# Designing a minibinder against a Flavobacterium lipocalin-like protein

The target is a lipocalin-like domain-containing protein from Flavobacterium.

Target sequence: MKNFIPRIISVFFLLSSVHFYCQEKTNDCKEIYGKWKTYYMQLPFGIDSKDKSETWVFNENGTLTVDEKMSRYTLDEDCSKFTIEGDLNFFSIKITGDTLFMSKRVLPHESYIFRLKRN

Starting binder: SEELFEELFEELVRGNYFSEADLRKIRRLAREIVRGTLKYGPSSGSPEQIRELIRNAIASVIEDHKEQQ

Predicted structure:
Amino acid sequence: MKNFIPRIISVFFLLSSVHFYCQEKTNDCKEIYGKWKTYYMQLPFGIDSKDKSETWVFNENGTLTVDEKMSRYTLDEDCSKFTIEGDLNFFSIKITGDTLFMSKRVLPHESYIFRLKRN
Amino acid sequence: SEELFEELFEELVRGNYFSEADLRKIRRLAREIVRGTLKYGPSSGSPEQIRELIRNAIASVIEDHKEQQ
Repeated sequence: MKNFIPRIISVFFLLSSVHFYCQEKTNDCKEIYGKWKTYYMQLPFGIDSKDKSETWVFNENGTLTVDEKMSRYTLDEDCSKFTIEGDLNFFSIKITGDTLFMSKRVLPHESYIFRLKRN
Repeated sequence: SEELFEELFEELVRGNYFSEADLRKIRRLAREIVRGTLKYGPSSGSPEQIRELIRNAIASVIEDHKEQQ
């Protein structure tokens, strides 16, 4: 056995320490909660998108409203993905300022892409 | 549009040998894509344009599945 194991253990220990430090921050899923309005959407396969303004409401109680349709949703532990109950594919998310970026990959090279502004 | 989807789906899977599990997966994914495209796509397409949209979505899912085999 080469001396690779001690280095892996050391890196693993350091990562655990960093992870503990980050857990003390308010790094929860609060940023997604609230109202967001779609202002940009791109469809897969070069299909012309119809500009459609939708209001998305993410509630802390695990409900999600899109215009008037309510669904249940689940965020992952690092709040980088959510799944709507019954959907096959998840949404990947990123929040920058007042903008929510969402994408839903449906094929290896095809996604729905949404950009929403905080309302 | 559900009847049209099933008509086109059966037409496009004919001649291919998919397992029941693969057919179930292909159907679910294709149905999700079609629903999303009809919801967000052109709102005034002709019946023939809608038919081709559904056909192209199903065919793309089938082709992607075969490429992953």

All structures and binding effects described here come from computational prediction, not laboratory measurement.

## Step 1: G41E

Problem: Before I order G41E, is it predicted to hurt binding?

Solution: No, it is essentially neutral, and the starting design remains the incumbent, or best so far. Loop residue Gly41 grazes the target's Leu43, Asp48 and Lys50, while glutamate only brushes Ile47. Binder Glu32 gains packing on target Leu88, perhaps offsetting lost contacts with Lys50.

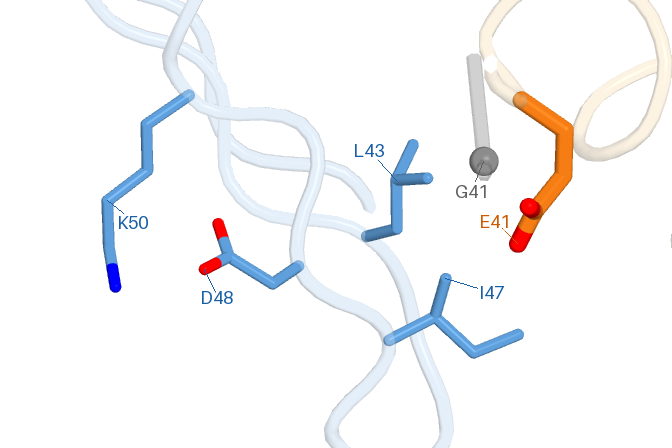
G41E, with the old residue gray, the new one orange, and target Leu43, Ile47, Asp48 and Lys50 blue. Only one of the repeated predictions is pictured each time, with dashes for its possible hydrogen bonds; the text goes by what most predictions agree on, which may be fewer bonds.

## Step 2: D64W

Problem: Give me a call on D64W: keep, cut, or indifferent?

Solution: Cut; predicted binding worsens. Asp64, in binder helix 3, rests against target Leu107 and Pro108. Tryptophan might seem suited to these nonpolar partners, but the variant cannot be placed reliably, leaving the loss unexplained.

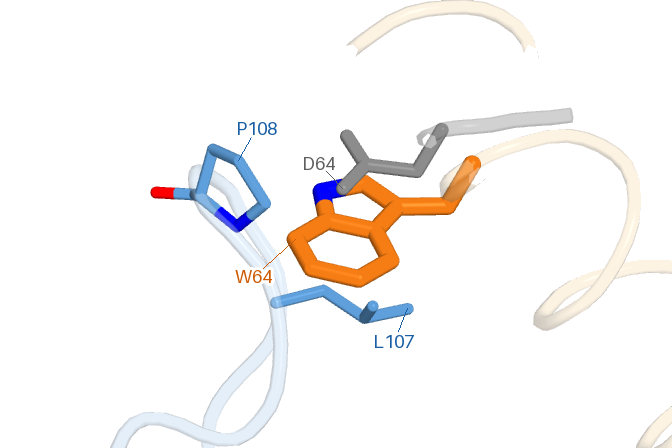
D64W beside target Leu107 and Pro108.

## Step 3: I33S and S43E

Problem: Do I33S and S43E make the binder stick better?

Solution: No, predicted binding is worse. Ile33 in helix 2 packs against target Val106 and Leu107, and loop residue Ser43 against target Lys50. The variant's placement is uncertain. Small, polar serine probably covers the hydrophobic pair poorly, though either swap could be responsible.

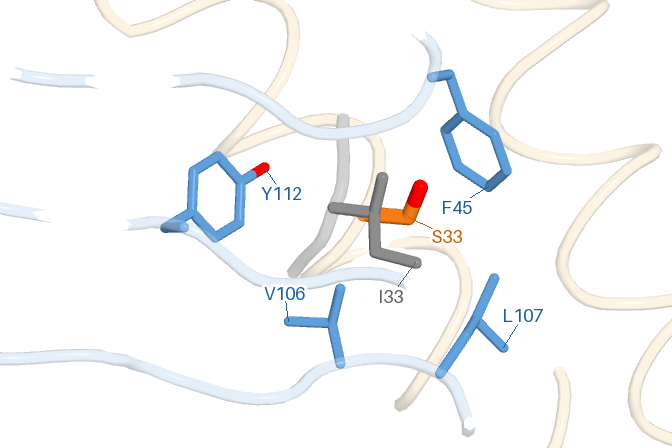
I33S overlaid on the earlier pose, with target Phe45, Val106, Leu107 and Tyr112.

## Step 4: D64H

Problem: Does the D64H variant bind less well than the incumbent?

Solution: Yes, less well in the prediction. Histidine puts a polar ring where aspartate meets target Leu107 and Pro108, but no dependable complex emerges to show why this hurts.

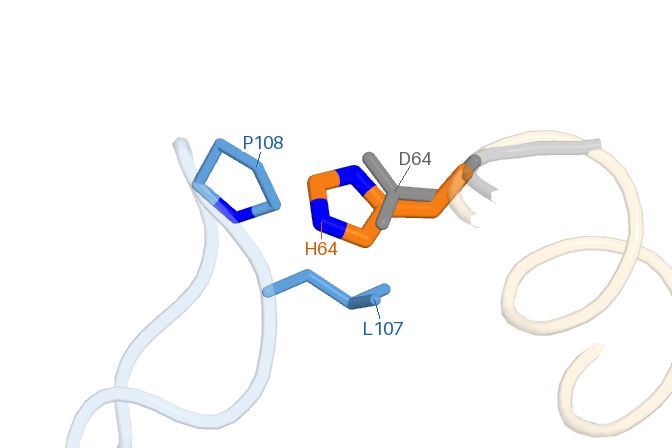
D64H overlaid on the earlier pose, with target Leu107 and Pro108.

## Step 5: I33Y and G36I

Problem: Before I33Y and G36I go on the order sheet, do they hurt binding?

Solution: Yes, predicted binding suffers. In helix 2, Ile33 lies against target Val106 and Leu107, while Gly36 skims Tyr112. Both swaps add bulk, so crowding is plausible, although there is no trustworthy pose to check.

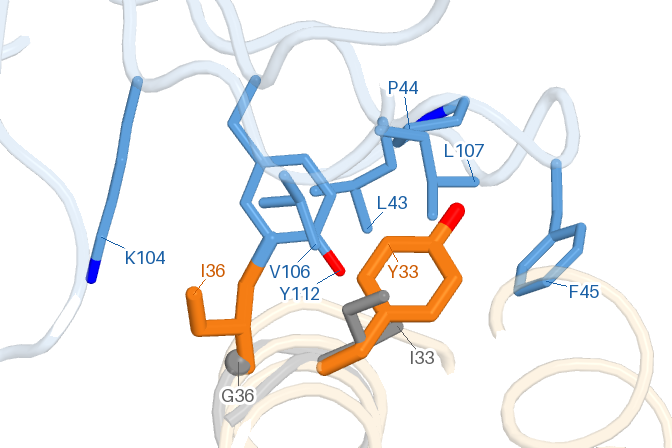
I33Y and G36I among target residues including Val106, Leu107 and Tyr112.

## Step 6: L29Q and N56K

Problem: What is your call on L29Q with N56K: keep, cut, or indifferent?

Solution: Keep both; modelled binding improves. In helix 2, Leu29 simply leans on target Val106, whereas glutamine's amide hydrogen-bonds to that residue's backbone while the side chain packs against Leu88. In helix 3, Asn56 has no steady partner, but the longer lysine reaches target Phe45. Binder Lys39 also gains a backbone hydrogen bond with target Lys50. Either swap may supply the benefit.

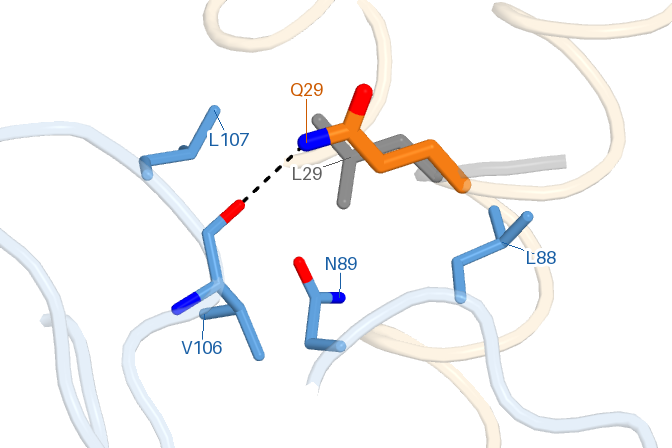
L29Q with target Leu88, Asn89, Val106 and Leu107.

## Step 7: A57I and D64Y

Problem: In your view, do A57I and D64Y strengthen binding?

Solution: Yes, predicted binding improves, and both carry forward. In helix 3, Ala57 hardly reaches target Phe45, while the larger isoleucine packs against Ile47. Tyr64 keeps aspartate's target partners, Leu107 and Pro108, without setting a charge against them. Binder Thr37 loses a hydrogen bond to target Tyr112, and Lys56 slips off Phe45. Since two other rings fare worse at position 64, aromaticity alone is no explanation.

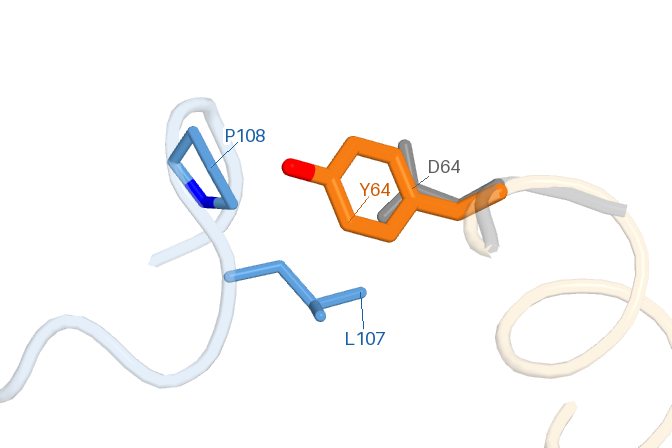
D64Y beside target Leu107 and Pro108, with the old binder overlaid on the new pose.

## Step 8: Y40V and V61M

Problem: Does the variant with Y40V and V61M bind less well than the incumbent?

Solution: Yes, it is predicted to bind far less well. Tyr40 in helix 2 nestles against target Met41, Leu43 and Phe114 and hydrogen-bonds to Glu54, whereas Val61 in helix 3 merely grazes Leu107. No reliable pose results. Losing tyrosine's reach and hydroxyl is a likely cause, but methionine may contribute.

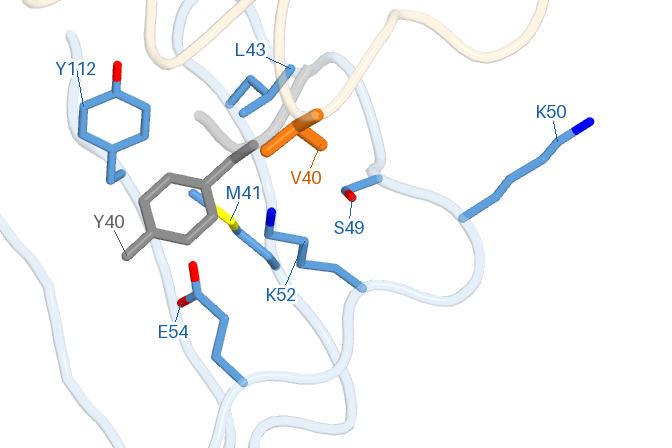
Y40V among target residues including Met41, Leu43, Glu54 and Tyr112.

## Step 9: E7A

Problem: If I order E7A, should I expect binding to suffer?

Solution: No, the prediction is essentially neutral, and the incumbent stays. Neither glutamate nor alanine at this helix 1 position makes lasting contact with the target.

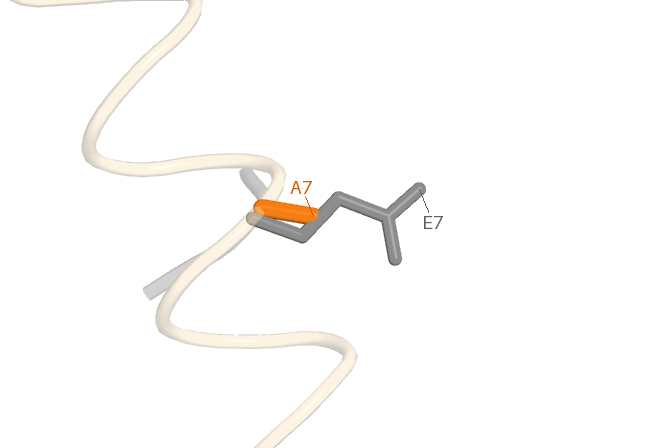
E7A, with no target residue near enough to draw.

## Step 10: R28L, T37I and G41E

Problem: Keep, cut, or indifferent on R28L, T37I and G41E together?

Solution: Keep all three; predicted binding improves greatly. In helix 2, Thr37 packs only against target Ile47, while isoleucine also covers Pro44 and Phe45 and makes a backbone hydrogen bond with Tyr112. The loop's Glu41 now meets Ile47, and position 28 still just grazes target Leu88. Some polar links vanish, including binder Glu32's salt bridge to target Lys104. Fuller hydrophobic coverage by Ile37 is a plausible cause, since G41E alone is neutral earlier, but T37I is never isolated.

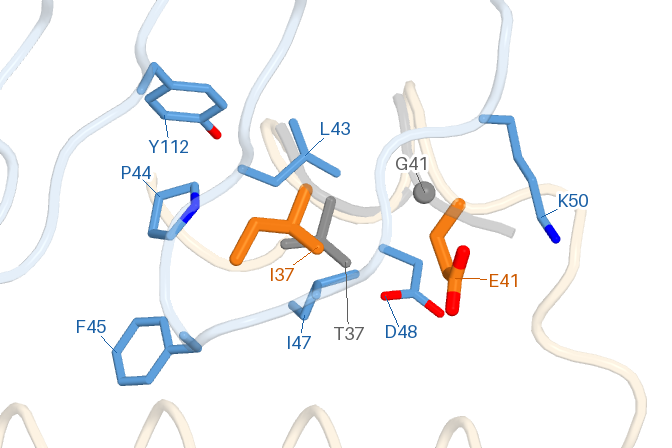
T37I and G41E among target residues including Pro44, Phe45, Ile47 and Tyr112.

## Step 11: S43D and I57A

Problem: Would S43D with I57A make the binder hold on better?

Solution: No, computed binding worsens. Loop residue Ser43 has no steady partner, and aspartate brings a like charge near target Asp48. Ala57 in helix 3 still touches target Phe45, as isoleucine does, but binder Ile37 loses Pro44 and Ile47. Repulsion or looser packing could explain this.

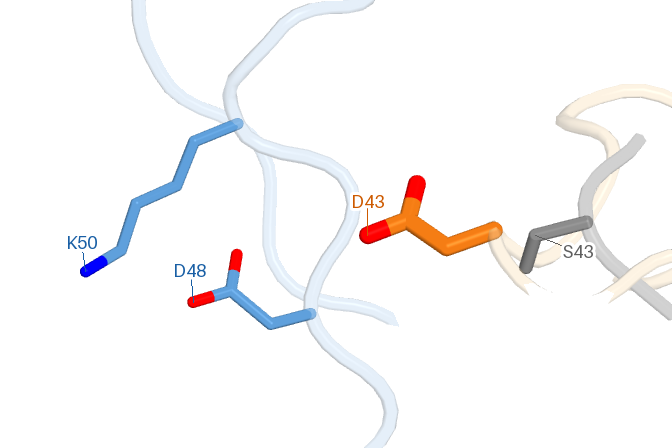
S43D near target Asp48 and Lys50.

## Step 12: Y17D and E32D

Problem: Do Y17D and E32D leave binding weaker than the incumbent's?

Solution: No, predicted binding is better, making this the new incumbent. Glu32 in helix 2 sits near the target's negatively charged Asp87. The shorter aspartate avoids that approach and still packs against target Leu88, though it gives up a hydrogen bond to that residue's backbone. Reduced repulsion may be the reason. Loop position 17 has no steady contact either way, but its contribution cannot be excluded.

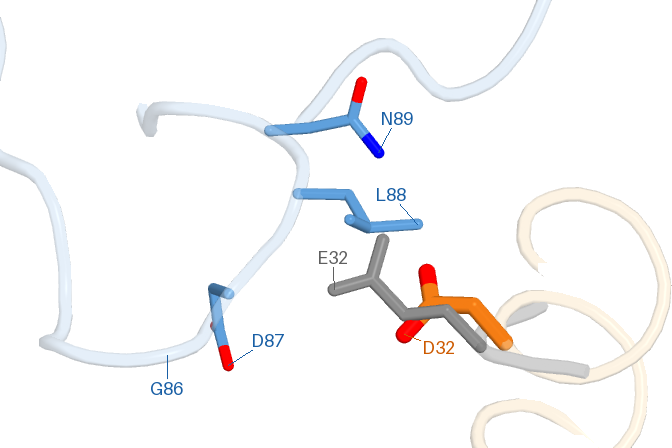
E32D with target Gly86, Asp87, Leu88 and Asn89.

## Step 13: L28I and I37Y

Problem: Before I order L28I with I37Y, tell me: does the pair hurt binding?

Solution: Yes, predicted binding suffers badly. In helix 2, Leu28 only brushes target Leu88, while Ile37 fits against Pro44 and Ile47. Tyrosine may be too large there, though paired swaps and an uncertain pose leave that unproven.

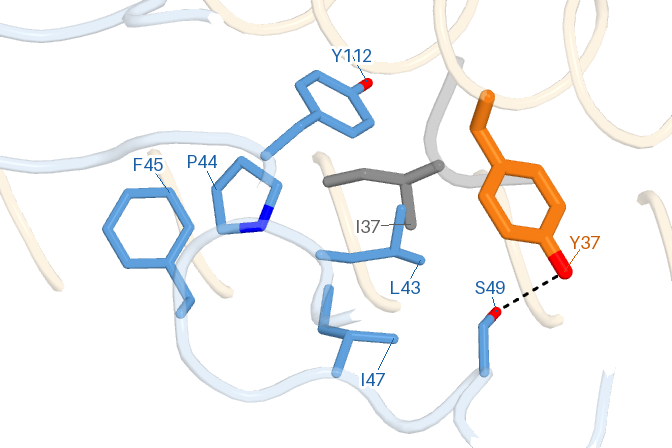
I37Y among target residues including Leu43, Pro44, Phe45 and Ile47.

## Step 14: K56Y and I57M

Problem: Give me a verdict on K56Y with I57M: keep, cut, or indifferent?

Solution: Cut; modelled binding worsens. Both helix 3 positions touch target Phe45 before and after, and binder Ile37 gains contact with it too. The contacts do not explain the decline.

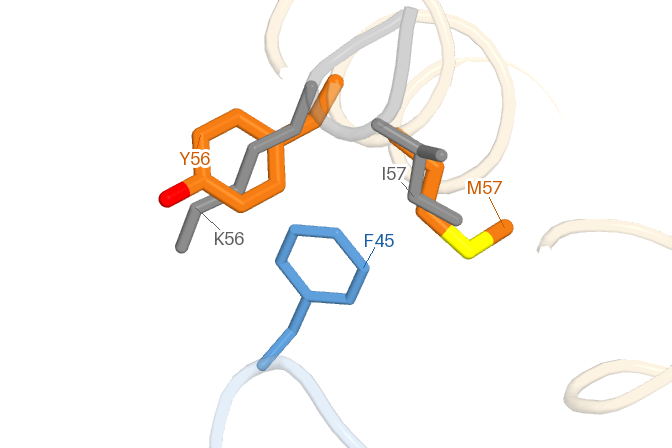
K56Y and I57M beside target Phe45.

## Step 15: S44Y

Problem: I would appreciate your view: does S44Y make the binder stick better?

Solution: Yes, it improves predicted binding and joins the incumbent. Loop residue Ser44 has no stable contact, whereas tyrosine reaches target Ile47. Binder Ile37 and Glu41 also settle against target Leu43. The added nonpolar packing apparently outweighs losing Ile37's backbone hydrogen bond and binder Lys39's salt bridge to target Glu54.

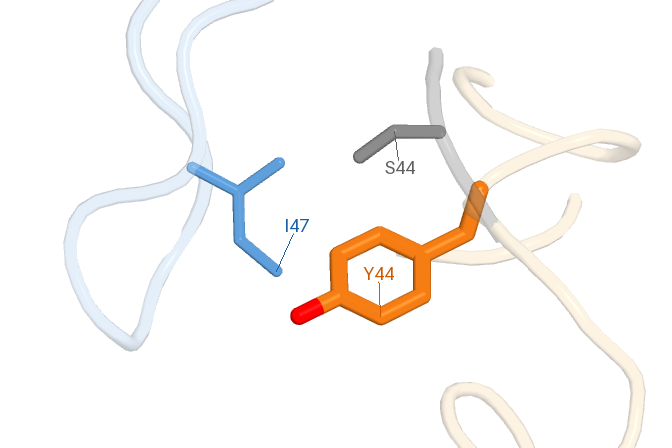
S44Y beside target Ile47, with the old binder overlaid on the new pose.

## Step 16: G36V and I37L

Problem: Does the variant with G36V and I37L bind less well than the incumbent?

Solution: Yes, far less well by prediction. In helix 2, Leu37 retains isoleucine's target partners Leu43, Pro44 and Ile47. Val36 presses on target Tyr112, which glycine only skims, and binder Glu41 loses Leu43. A side chain at 36 may obstruct close approach, though leucine's different branching could also matter.

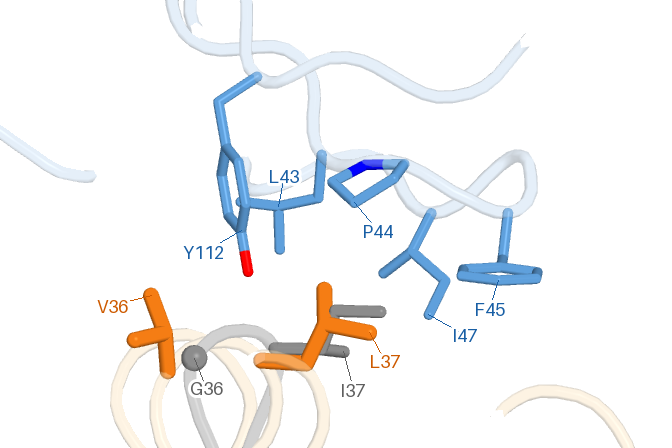
G36V and I37L with target Leu43, Pro44, Phe45, Ile47 and Tyr112.

## Step 17: Y40R

Problem: Before Y40R goes on the order sheet, does it hurt binding?

Solution: No, it is predicted to be about neutral, so the incumbent keeps tyrosine. At this helix 2 position, arginine's long chain preserves packing against target Met41 and Leu43, and a salt bridge replaces the hydrogen bond to Glu54. Reach and a polar tip seem to matter more than a ring.

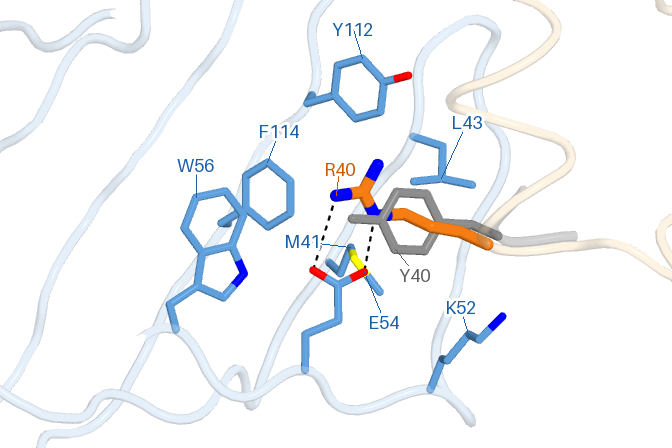
Y40R among target residues including Met41, Leu43, Lys52, Glu54 and Phe114.

## Step 18: G36F

Problem: How would you call G36F: keep, cut, or indifferent?

Solution: Cut; predicted binding worsens sharply. Where glycine scarcely meets target Tyr112, phenylalanine packs against it and Phe114. However, binder Ile33, Tyr40 and Glu41 lose packing on target Leu107, Tyr112 and Leu43, respectively. The ring probably wedges helix 2 out of position.

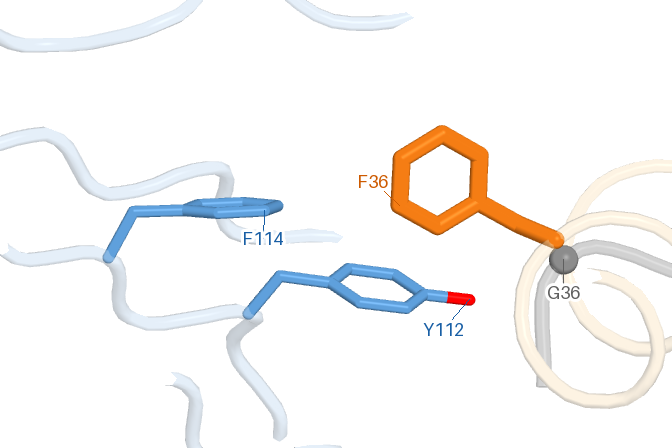
G36F beside target Tyr112 and Phe114.

## Step 19: I37M and E41W

Problem: Do I37M and E41W give the binder a better grip?

Solution: No, they make predicted binding worse. In helix 2, Met37 trades target Leu43 for Phe45. In the loop, Trp41 meets target Ile47 but gives up glutamate's packing on Leu43 and hydrogen bond to Ser49. Binder Tyr44 and Leu53 both lose Ile47, suggesting that tryptophan displaces them, though neither swap is tested alone.

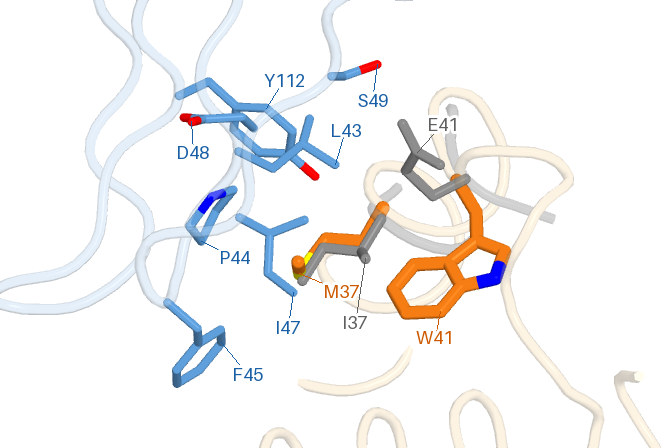
I37M and E41W among target residues including Leu43, Phe45, Ile47 and Ser49.

## What this target wants

The best design is the incumbent from step 15, predicted to bind far better than the start. It carries Y17D, R28L, L29Q, E32D, T37I, G41E, S44Y, N56K, A57I and D64Y.

Final binder: SEELFEELFEELVRGNDFSEADLRKIRLQARDIVRGILKYEPSYGSPEQIRELIRKIIASVIEYHKEQQ

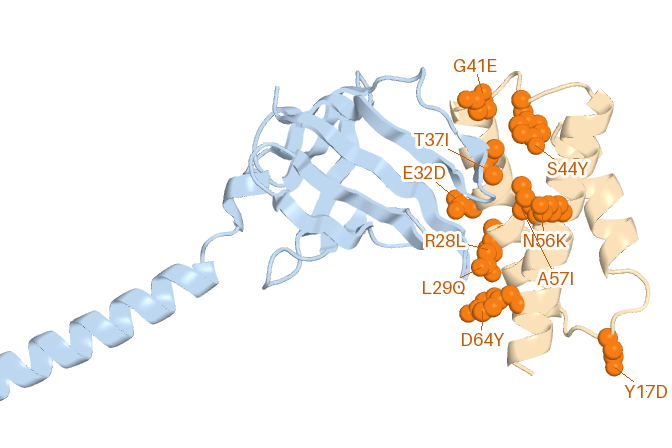
The final complex, with the target pale blue, the binder pale orange, and side chains that differ from the start as orange spheres.

The predictions favor covering two nonpolar target patches. Binder Ile37, Tyr44, Leu53, Lys56, Ile57 and Ser60 share the one formed by Leu43, Pro44, Phe45 and Ile47. Binder Ile33, Val61 and Tyr64 cover the other, formed by Val106, Leu107 and Pro108.

They also favor a long, polar-tipped residue at binder position 40, tyrosine or arginine, reaching target Glu54. In the best design, binder Gln29 and Glu41 hydrogen-bond to the target's Val106 backbone and Ser49, respectively, while the short Asp32 stays clear of target Asp87.

The predictions argue most clearly against bulk in place of binder Gly36. They also disfavor tryptophan or histidine at 64. With less certainty, because the swaps come in pairs, they discourage shrinking positions 33, 40 or 57, replacing Ile37 with tyrosine, leucine or methionine, and putting an acid at 43.